User: How can a small protein grip a site that mixes greasy helix surfaces, exposed backbone and polar loops? The target is a bacterial TAXI family TRAP transporter solute-binding subunit, and the design is a 63-residue minibinder.

Target sequence: MADLRGKRVSVGSPGSGTEVTALRILRAAGIDPDRDIRKERLGVAPSADALKDRKIDAFFWSGGLPTPAVLDLASTPGIRAKIVPMDDLVEPLRKEFGPLYFRAVISRVVYPGMDQPVPTIGVANLLVVHQDFPEDLAYRITRLIFERKAELETVHAEAKNITLLRITGRTPIPFHPGAARYYRERGVPGF

Starting binder: MRKIKLKDLEFKVEKIPDESALRVYQDGELIIYNSQYDYDGSGRKFQNLFSKMLKELIKEMER

A model of the two together, with the target as the first chain:
Amino acid sequence: MADLRGKRVSVGSPGSGTEVTALRILRAAGIDPDRDIRKERLGVAPSADALKDRKIDAFFWSGGLPTPAVLDLASTPGIRAKIVPMDDLVEPLRKEFGPLYFRAVISRVVYPGMDQPVPTIGVANLLVVHQDFPEDLAYRITRLIFERKAELETVHAEAKNITLLRITGRTPIPFHPGAARYYRERGVPGF
Amino acid sequence: MRKIKLKDLEFKVEKIPDESALRVYQDGELIIYNSQYDYDGSGRKFQNLFSKMLKELIKEMER
Repeated sequence: MADLRGKRVSVGSPGSGTEVTALRILRAAGIDPDRDIRKERLGVAPSADALKDRKIDAFFWSGGLPTPAVLDLASTPGIRAKIVPMDDLVEPLRKEFGPLYFRAVISRVVYPGMDQPVPTIGVANLLVVHQDFPEDLAYRITRLIFERKAELETVHAEAKNITLLRITGRTPIPFHPGAARYYRERGVPGF
Repeated sequence: MRKIKLKDLEFKVEKIPDESALRVYQDGELIIYNSQYDYDGSGRKFQNLFSKMLKELIKEMER
């Protein structure tokens, strides 16, 4: 992470979740993204292209595994890119921003050329409802997601990560009482 | 307590940077939000299917 000072670094598309996370990671690593890097704001596909063309030195991305543009980059002959481990930043991020950040590992089989698994930061996506949303409907929506997970997986592989093991009672906003009731019934700790 | 009826809801699936978002409005007020990564159209397919599931559930509860 300290190696990024003075480098050309893409932090993700303007307004994206990647951008929010990338800036938080940089600051947690002691890097001021406005002073210490030449910041670019590219999505993952343009970032991968720019890296291949040697127009940037590094980029951040937040996405599922595999991410097609990253797979293409890793499969490009003559390109020697690596994924930087950053699991040491998980706890600082959790302390400041909450348990949406968690430890994750990119398996060595995800991308060609990986010698070892890469420990990294996982980021939770939320389903958010209005605070006055009906409790029984919130309960039933929560149940529906887990009961019909397999159907969601057929169209979006990231839905495989919809698991009770990833659910935590500590979030930036409160769980709706209906969702909390569902998780309590399923025995999820902290509910 | 908010009362939810399917006929009063507007479902919008919209591409945002790196993602597809589902926003559901009741009388112009946002009541449901989710986003999914979407590099290849799969996030949009997720939101379309999830929207269908939500509509079916809400309609069922109206009976």

Expert: It has to cover nonpolar side chains while giving buried polar groups hydrogen-bond partners. The starting binder pairs its third strand with the backbone of target Val128 and His130, and lays its helix across target Leu137, Ile141, Ile145 and Leu152. All structures and outcomes here are computed, and none is confirmed by experiment. Each step mutates the binder and is compared with the working design, the best one so far.

User: What does Arg2Lys + Gln36Asn do?

Expert: It is predicted to leave binding about the same. In the binder's opening loop, Arg2 forms a salt bridge with target Asp132, whereas Lys2 finds no lasting partner. Binder Met1 settles against target His130, Asp132 and Phe133, perhaps compensating. On the third strand, the shorter Asn36 only grazes target His156, which Gln36 rests against.

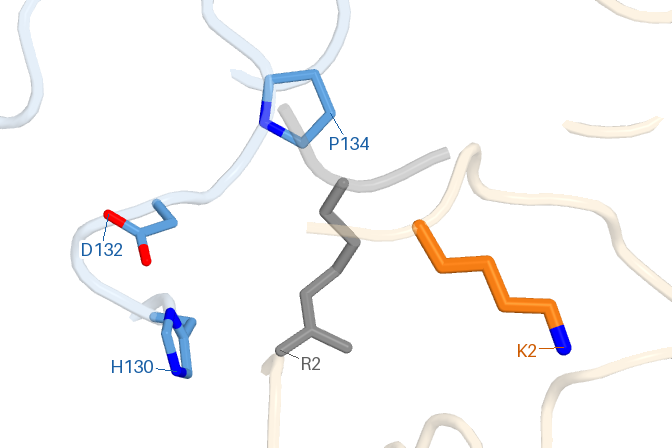
Arg2Lys, with the old side chain in gray, the new one in orange, and target His130, Asp132 and Pro134 in blue. These views use one predicted model apiece and draw its polar contacts as dashes; a bond that most other predictions lack is treated as absent in the text.

User: And Arg2Lys alone?

Expert: Predicted binding is essentially unchanged. The salt bridge again disappears as binder Met1 meets target His130 and Asp132, and binder Met61 leaves target Asp136. Keeping the positive charge is evidently not enough to keep this ion pair.

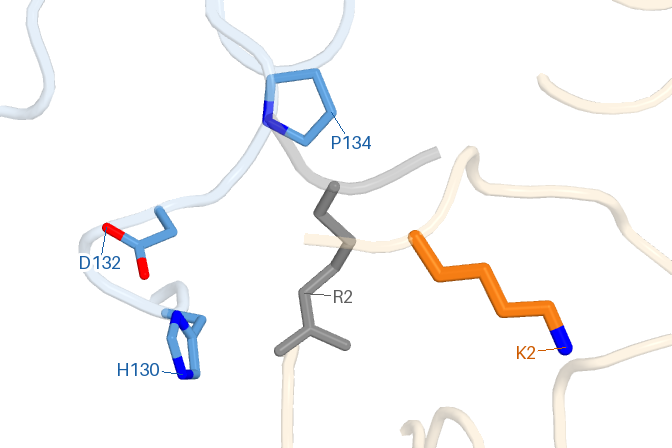
Arg2Lys beside target His130, Asp132 and Pro134.

User: What if Arg2Gln removes the charge?

Expert: This too makes little difference to predicted binding. Gln2 has no stable contact, and binder Met1 again moves in. Binder Tyr37 loses its backbone hydrogen bond to target His156, and Met61 its contact with target Asp136. Together, these variants suggest that the salt bridge is dispensable.

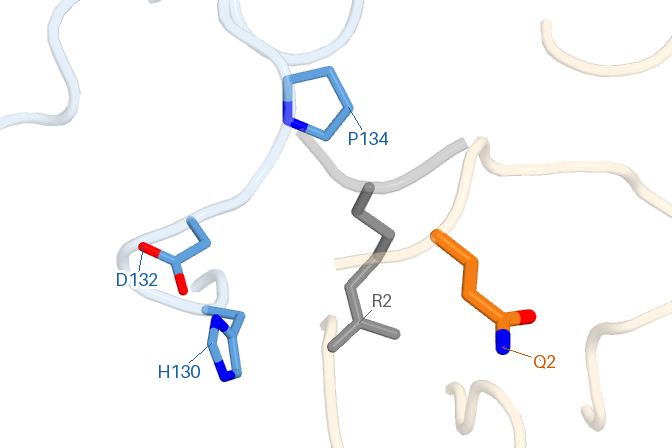
Arg2Gln with target His130, Asp132 and Pro134.

User: How does Glu56Asp fare in the helix?

Expert: No appreciable change in binding is predicted. Glu56 forms a salt bridge with target Arg148, and aspartate, one carbon shorter, does not maintain it. Water competes for charged groups, which may explain why the pair is worth so little.

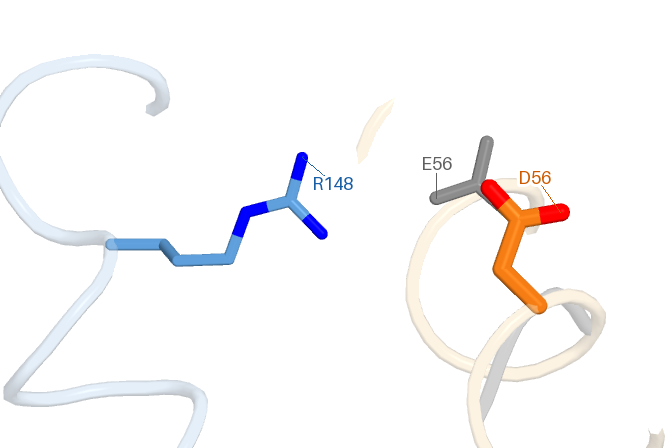
Glu56Asp and target Arg148.

User: And Glu56Asn?

Expert: Modelled binding again holds level. The neutral amide does not engage target Arg148, and binder Tyr39 loses its hydrogen bond to the backbone of target Ser62. Neither length nor charge seems critical at position 56, and the starting sequence remains the working design.

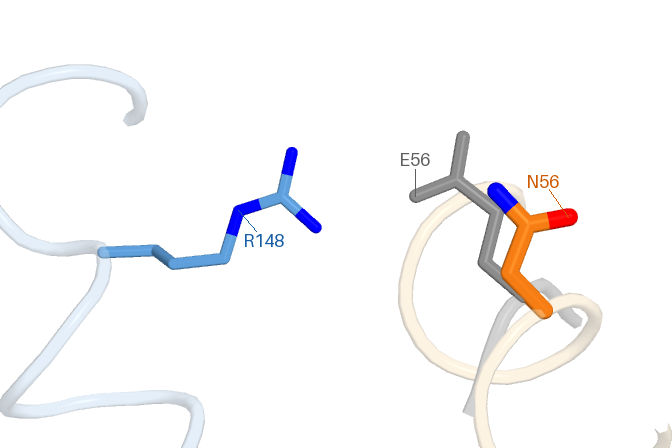
Glu56Asn and target Arg148.

User: What about Glu19Ala, in the second strand?

Expert: This mutation is predicted to improve binding, and it enters the working design. Glu19 only brushes target Gly17, and Ala19 makes no lasting contact. The gains appear on the binder's third strand, where Asn34 and the backbone of Ser35 now hydrogen-bond to target Asn125. Removing a carboxylate with no good partner may let that strand seat better.

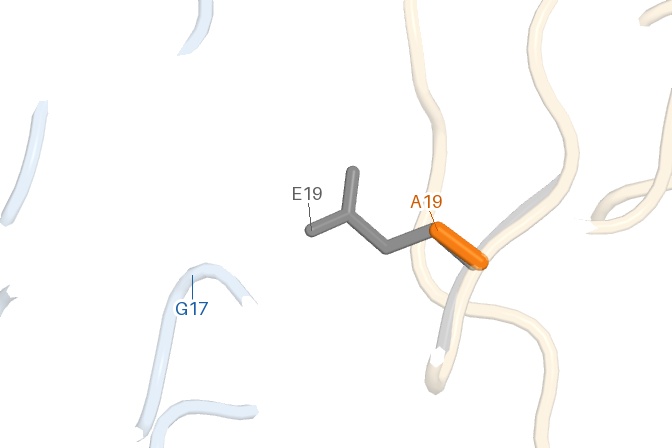
Glu19Ala near target Gly17.

User: What happens with Phe50Met?

Expert: Binding is expected to stay much as it is. From the helix, Phe50 lies against target Leu127 and Ile145. Methionine keeps Ile145 and trades Leu127 for target Leu152, so a flexible nonpolar chain appears able to stand in for the ring. The working design retains Phe50.

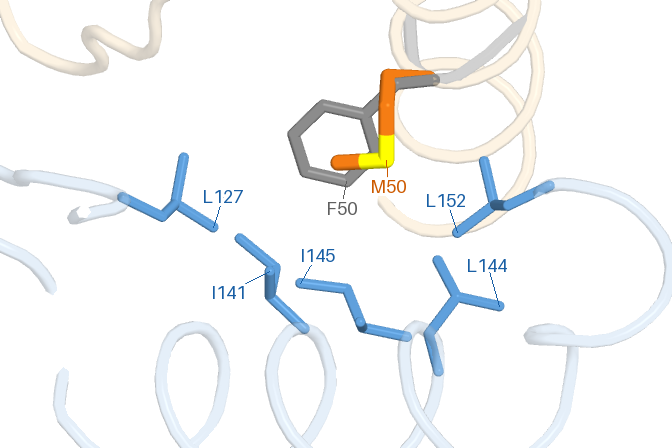
Phe50Met among target Leu127, Ile141, Leu144, Ile145 and Leu152.

User: What comes of Asn34Lys + Tyr37Thr, both in the third strand?

Expert: The pair is roughly neutral for predicted binding. Lys34 preserves the hydrogen bond to target Asn125 and the contact with Leu127, but loses the bond to the backbone of target Leu126. Thr37 gives up tyrosine's contacts with target Ser62 and Gly63, keeps the backbone bond to His156 and adds a hydrogen bond to target Glu158. Gains and losses may cancel, and neither mutation is kept.

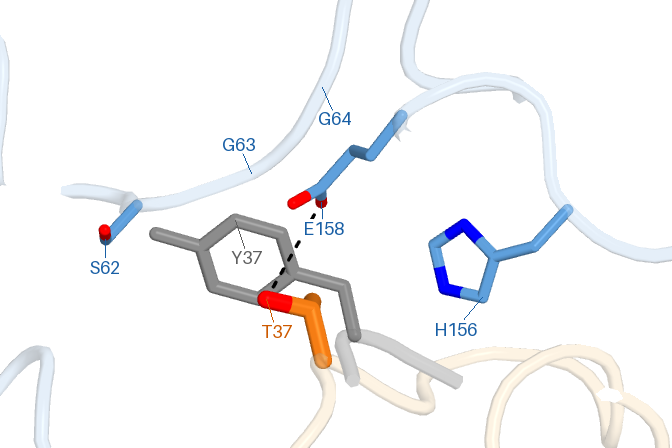
Tyr37Thr with target Ser62, Gly63, Gly64, His156 and Glu158.

User: And Tyr39Ile + Met61Val?

Expert: Computed binding hardly moves. In the loop before the helix, Ile39 still touches target Val44 but loses tyrosine's contact with Thr67 and, lacking a hydroxyl, its bond to the Ser62 backbone. Near the helix end, Val61 only skims target Leu137 and Arg140, whereas Met61 covers both along with Asp136. These lost contacts seem to contribute little.

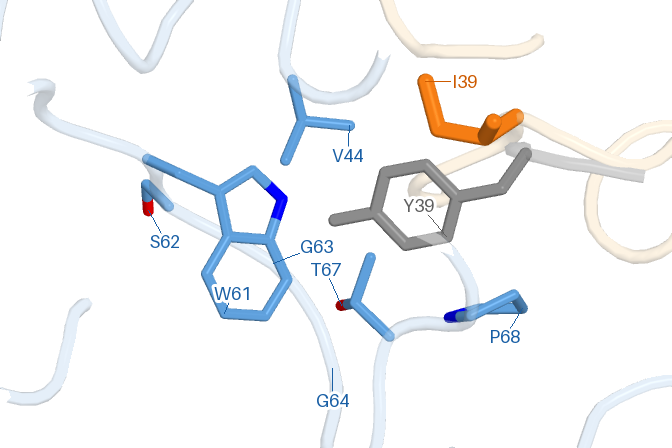
Tyr39Ile near target Val44, Ser62, Thr67 and their neighbours.

User: What does Met61Glu do?

Expert: It leaves predicted binding about level. Glu61 forms a salt bridge with target Arg140 but gives up methionine's contacts with Asp136 and Leu137. The new ion pair may only repay the lost packing and the cost of shedding water, and Met61 stays.

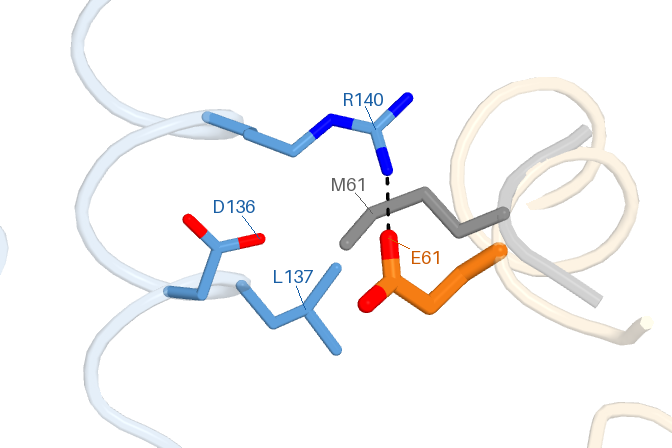
Met61Glu with target Asp136, Leu137 and Arg140.

User: How about Ile4Tyr + Ile32Met?

Expert: The predictions show no real shift in binding. In the opening loop, Tyr4 keeps target Phe133 and Pro134 but loses Leu137. On the third strand, Met32 reaches target Leu127 and Val129 as well as the Phe133 that Ile32 touches. Meanwhile binder Arg2 leaves target Asp132, and binder Tyr37 loses its backbone bond to target His156. The wider reach brings no net benefit in this combination, so both isoleucines stay.

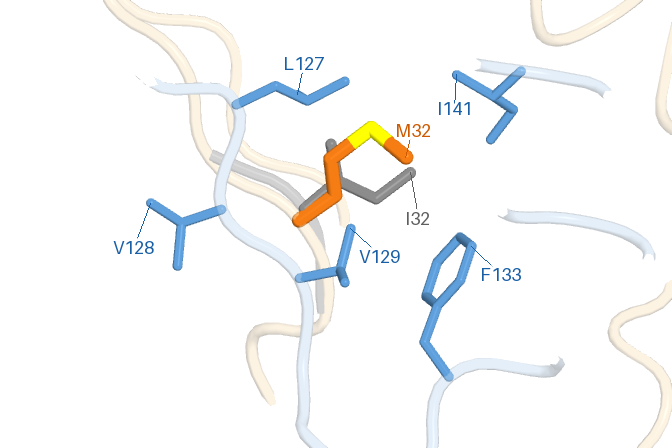
Ile32Met among target Leu127, Val128, Val129, Phe133 and Ile141.

User: What is the effect of Pro17Asn + Ile31Phe?

Expert: Together they are predicted to impair binding and are dropped. Loop residue 17 shifts from target Gly15 and Ser16 to Ser13 and Ser16. Phe31 keeps the strand's backbone bond to target His130 and its contact with Phe133, but leans on Pro134 in place of His130. Binder Arg2, Ile4 and Glu29 also lose packing against target Asp132, Leu137 and His130, respectively. The ring may crowd this corner, or losing proline may loosen the loop; this step cannot separate the two.

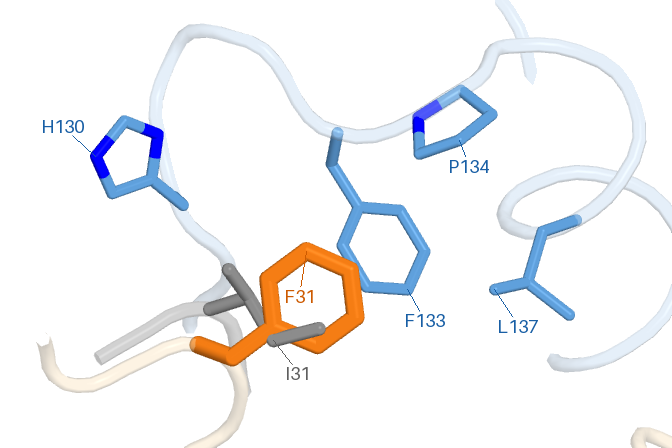
Ile31Phe with target His130, Phe133, Pro134 and Leu137.

User: And Arg2Lys + Gln47Leu?

Expert: This pair is predicted to improve binding, and both mutations join Glu19Ala in the working design. Lys2 gives up arginine's contacts with target His130 and Asp132, which binder Met1 takes over along with Phe133. Binder Tyr37 loses its backbone bond to target His156, and Met61 leaves target Asp136. Helix position 47 has no persistent target contact before or after, so the contacts do not explain the gain. Since Arg2Lys alone is neutral in the starting design, leucine may help by stabilizing the helix, but it is not tested alone.

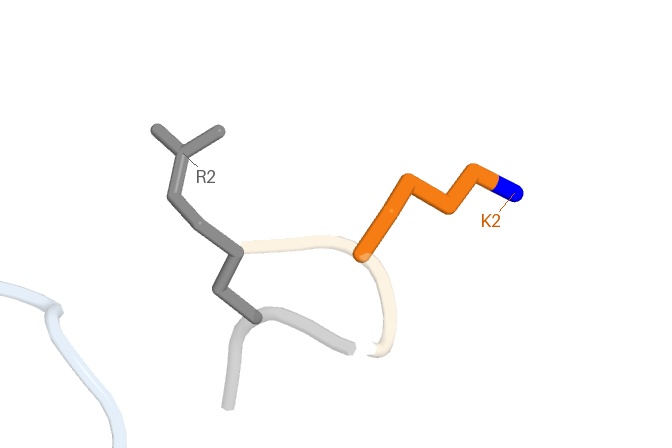
Arg2Lys, with the old binder laid onto the new pose and no target residue near enough to draw.

User: What does Ile32Gly do?

Expert: Predicted binding stays about the same. Glycine loses isoleucine's contact with target Phe133 and only grazes Val128 and Val129. Binder Glu29 also stops resting on target His130, and binder Leu57 and Ile58 leave target Leu137. The contacts do not explain this tolerance, though backbone pairing on either side may hold the strand. Ile32 is retained.

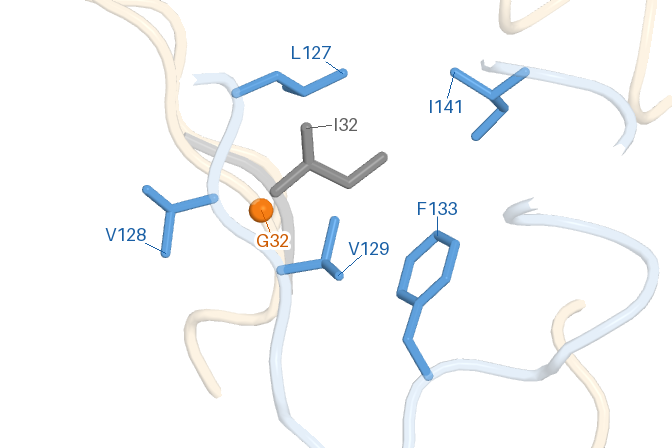
Ile32Gly with target Leu127, Val128, Val129, Phe133 and Ile141.

User: What about Gly43Leu, early in the helix?

Expert: Leucine here is predicted to impair binding, so glycine stays. Gly43 scarcely meets target His156, whereas Leu43 presses against it, and binder Ser42 loses both its hydrogen bond and its packing with that histidine. Binder Asn34 also leaves target Leu127. New hydrogen bonds from binder Asp18 to target Ser16 and Thr18, and a contact from Phe46 to target Val155, do not make up for this. The added bulk probably disrupts a close polar fit.

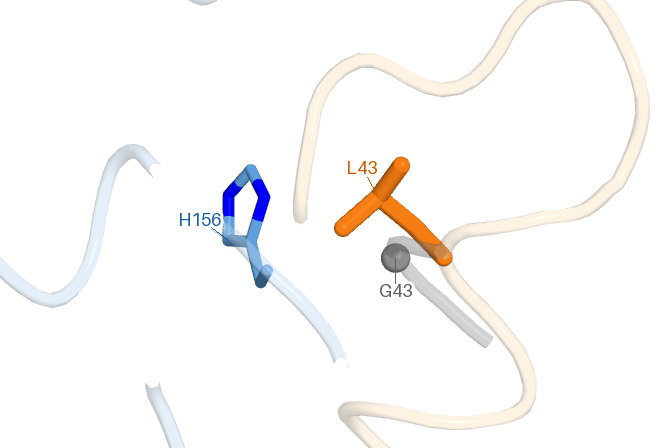
Gly43Leu beside target His156.

User: And Gln36Arg + Tyr37Phe?

Expert: The combination is predicted to impair binding and is not kept. On the third strand, Gln36 hydrogen-bonds to target Asn125 and His156 and lies against the histidine, while Arg36 retains only the Asn125 bond. Phe37 touches target Ser62 and Gly63 just as tyrosine does. Binder Ser42 loses its bond to target His156, and Phe46 leaves target Ala159. Disruption around the histidine is a plausible cause, though neither mutation is isolated.

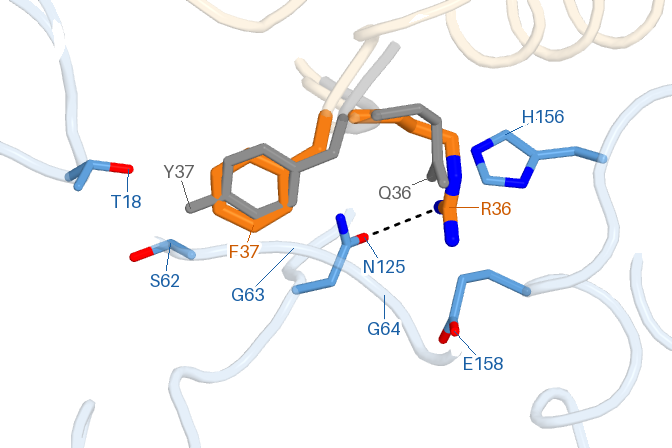
Gln36Arg + Tyr37Phe with target Ser62, Gly63, Asn125, His156 and nearby residues.

User: Which design comes out best, and what does this target want?

Expert: The best carries Arg2Lys + Glu19Ala + Gln47Leu. It is predicted to bind far better than the start, and its interface is modelled with confidence.

Final binder: MKKIKLKDLEFKVEKIPDASALRVYQDGELIIYNSQYDYDGSGRKFLNLFSKMLKELIKEMER

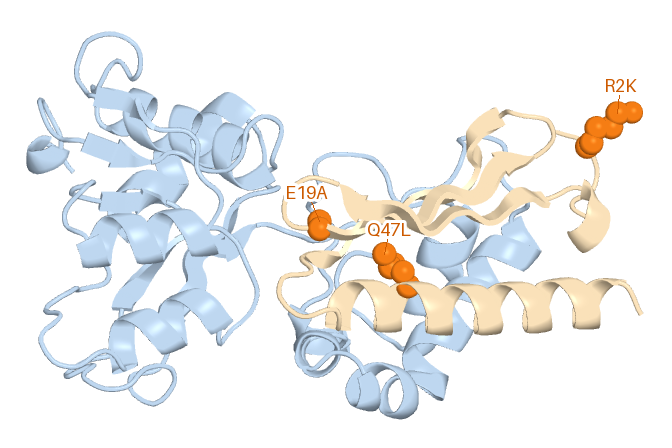
The whole final complex, with the target in pale blue, the binder in pale orange and the mutated side chains as orange spheres.

The predictions favor a strand whose backbone at Ile31 and Tyr33 pairs with target His130 and Val128, beside a helix with a nonpolar face. Binder Phe46, Leu49, Phe50, Met53, Leu54 and Leu57 cover the target's helical patch, although only position 50 is varied, and it also accepts methionine. At the polar end, the favored design uses the amides of Asn34 and Gln36 to meet target Asn125, and Gln36 and Ser42 to meet target His156. Some paired substitutions at 34, 36 and 37 are tolerated.

They also favor alanine over glutamate at binder position 19, glycine over leucine at 43, and Leu47 in company with Lys2. Salt bridges from positions 2, 56 and 61 appear to add little. The changes to avoid are Pro17Asn + Ile31Phe, Gly43Leu and Gln36Arg + Tyr37Phe, the latter two of which both break the hydrogen bond between binder Ser42 and target His156.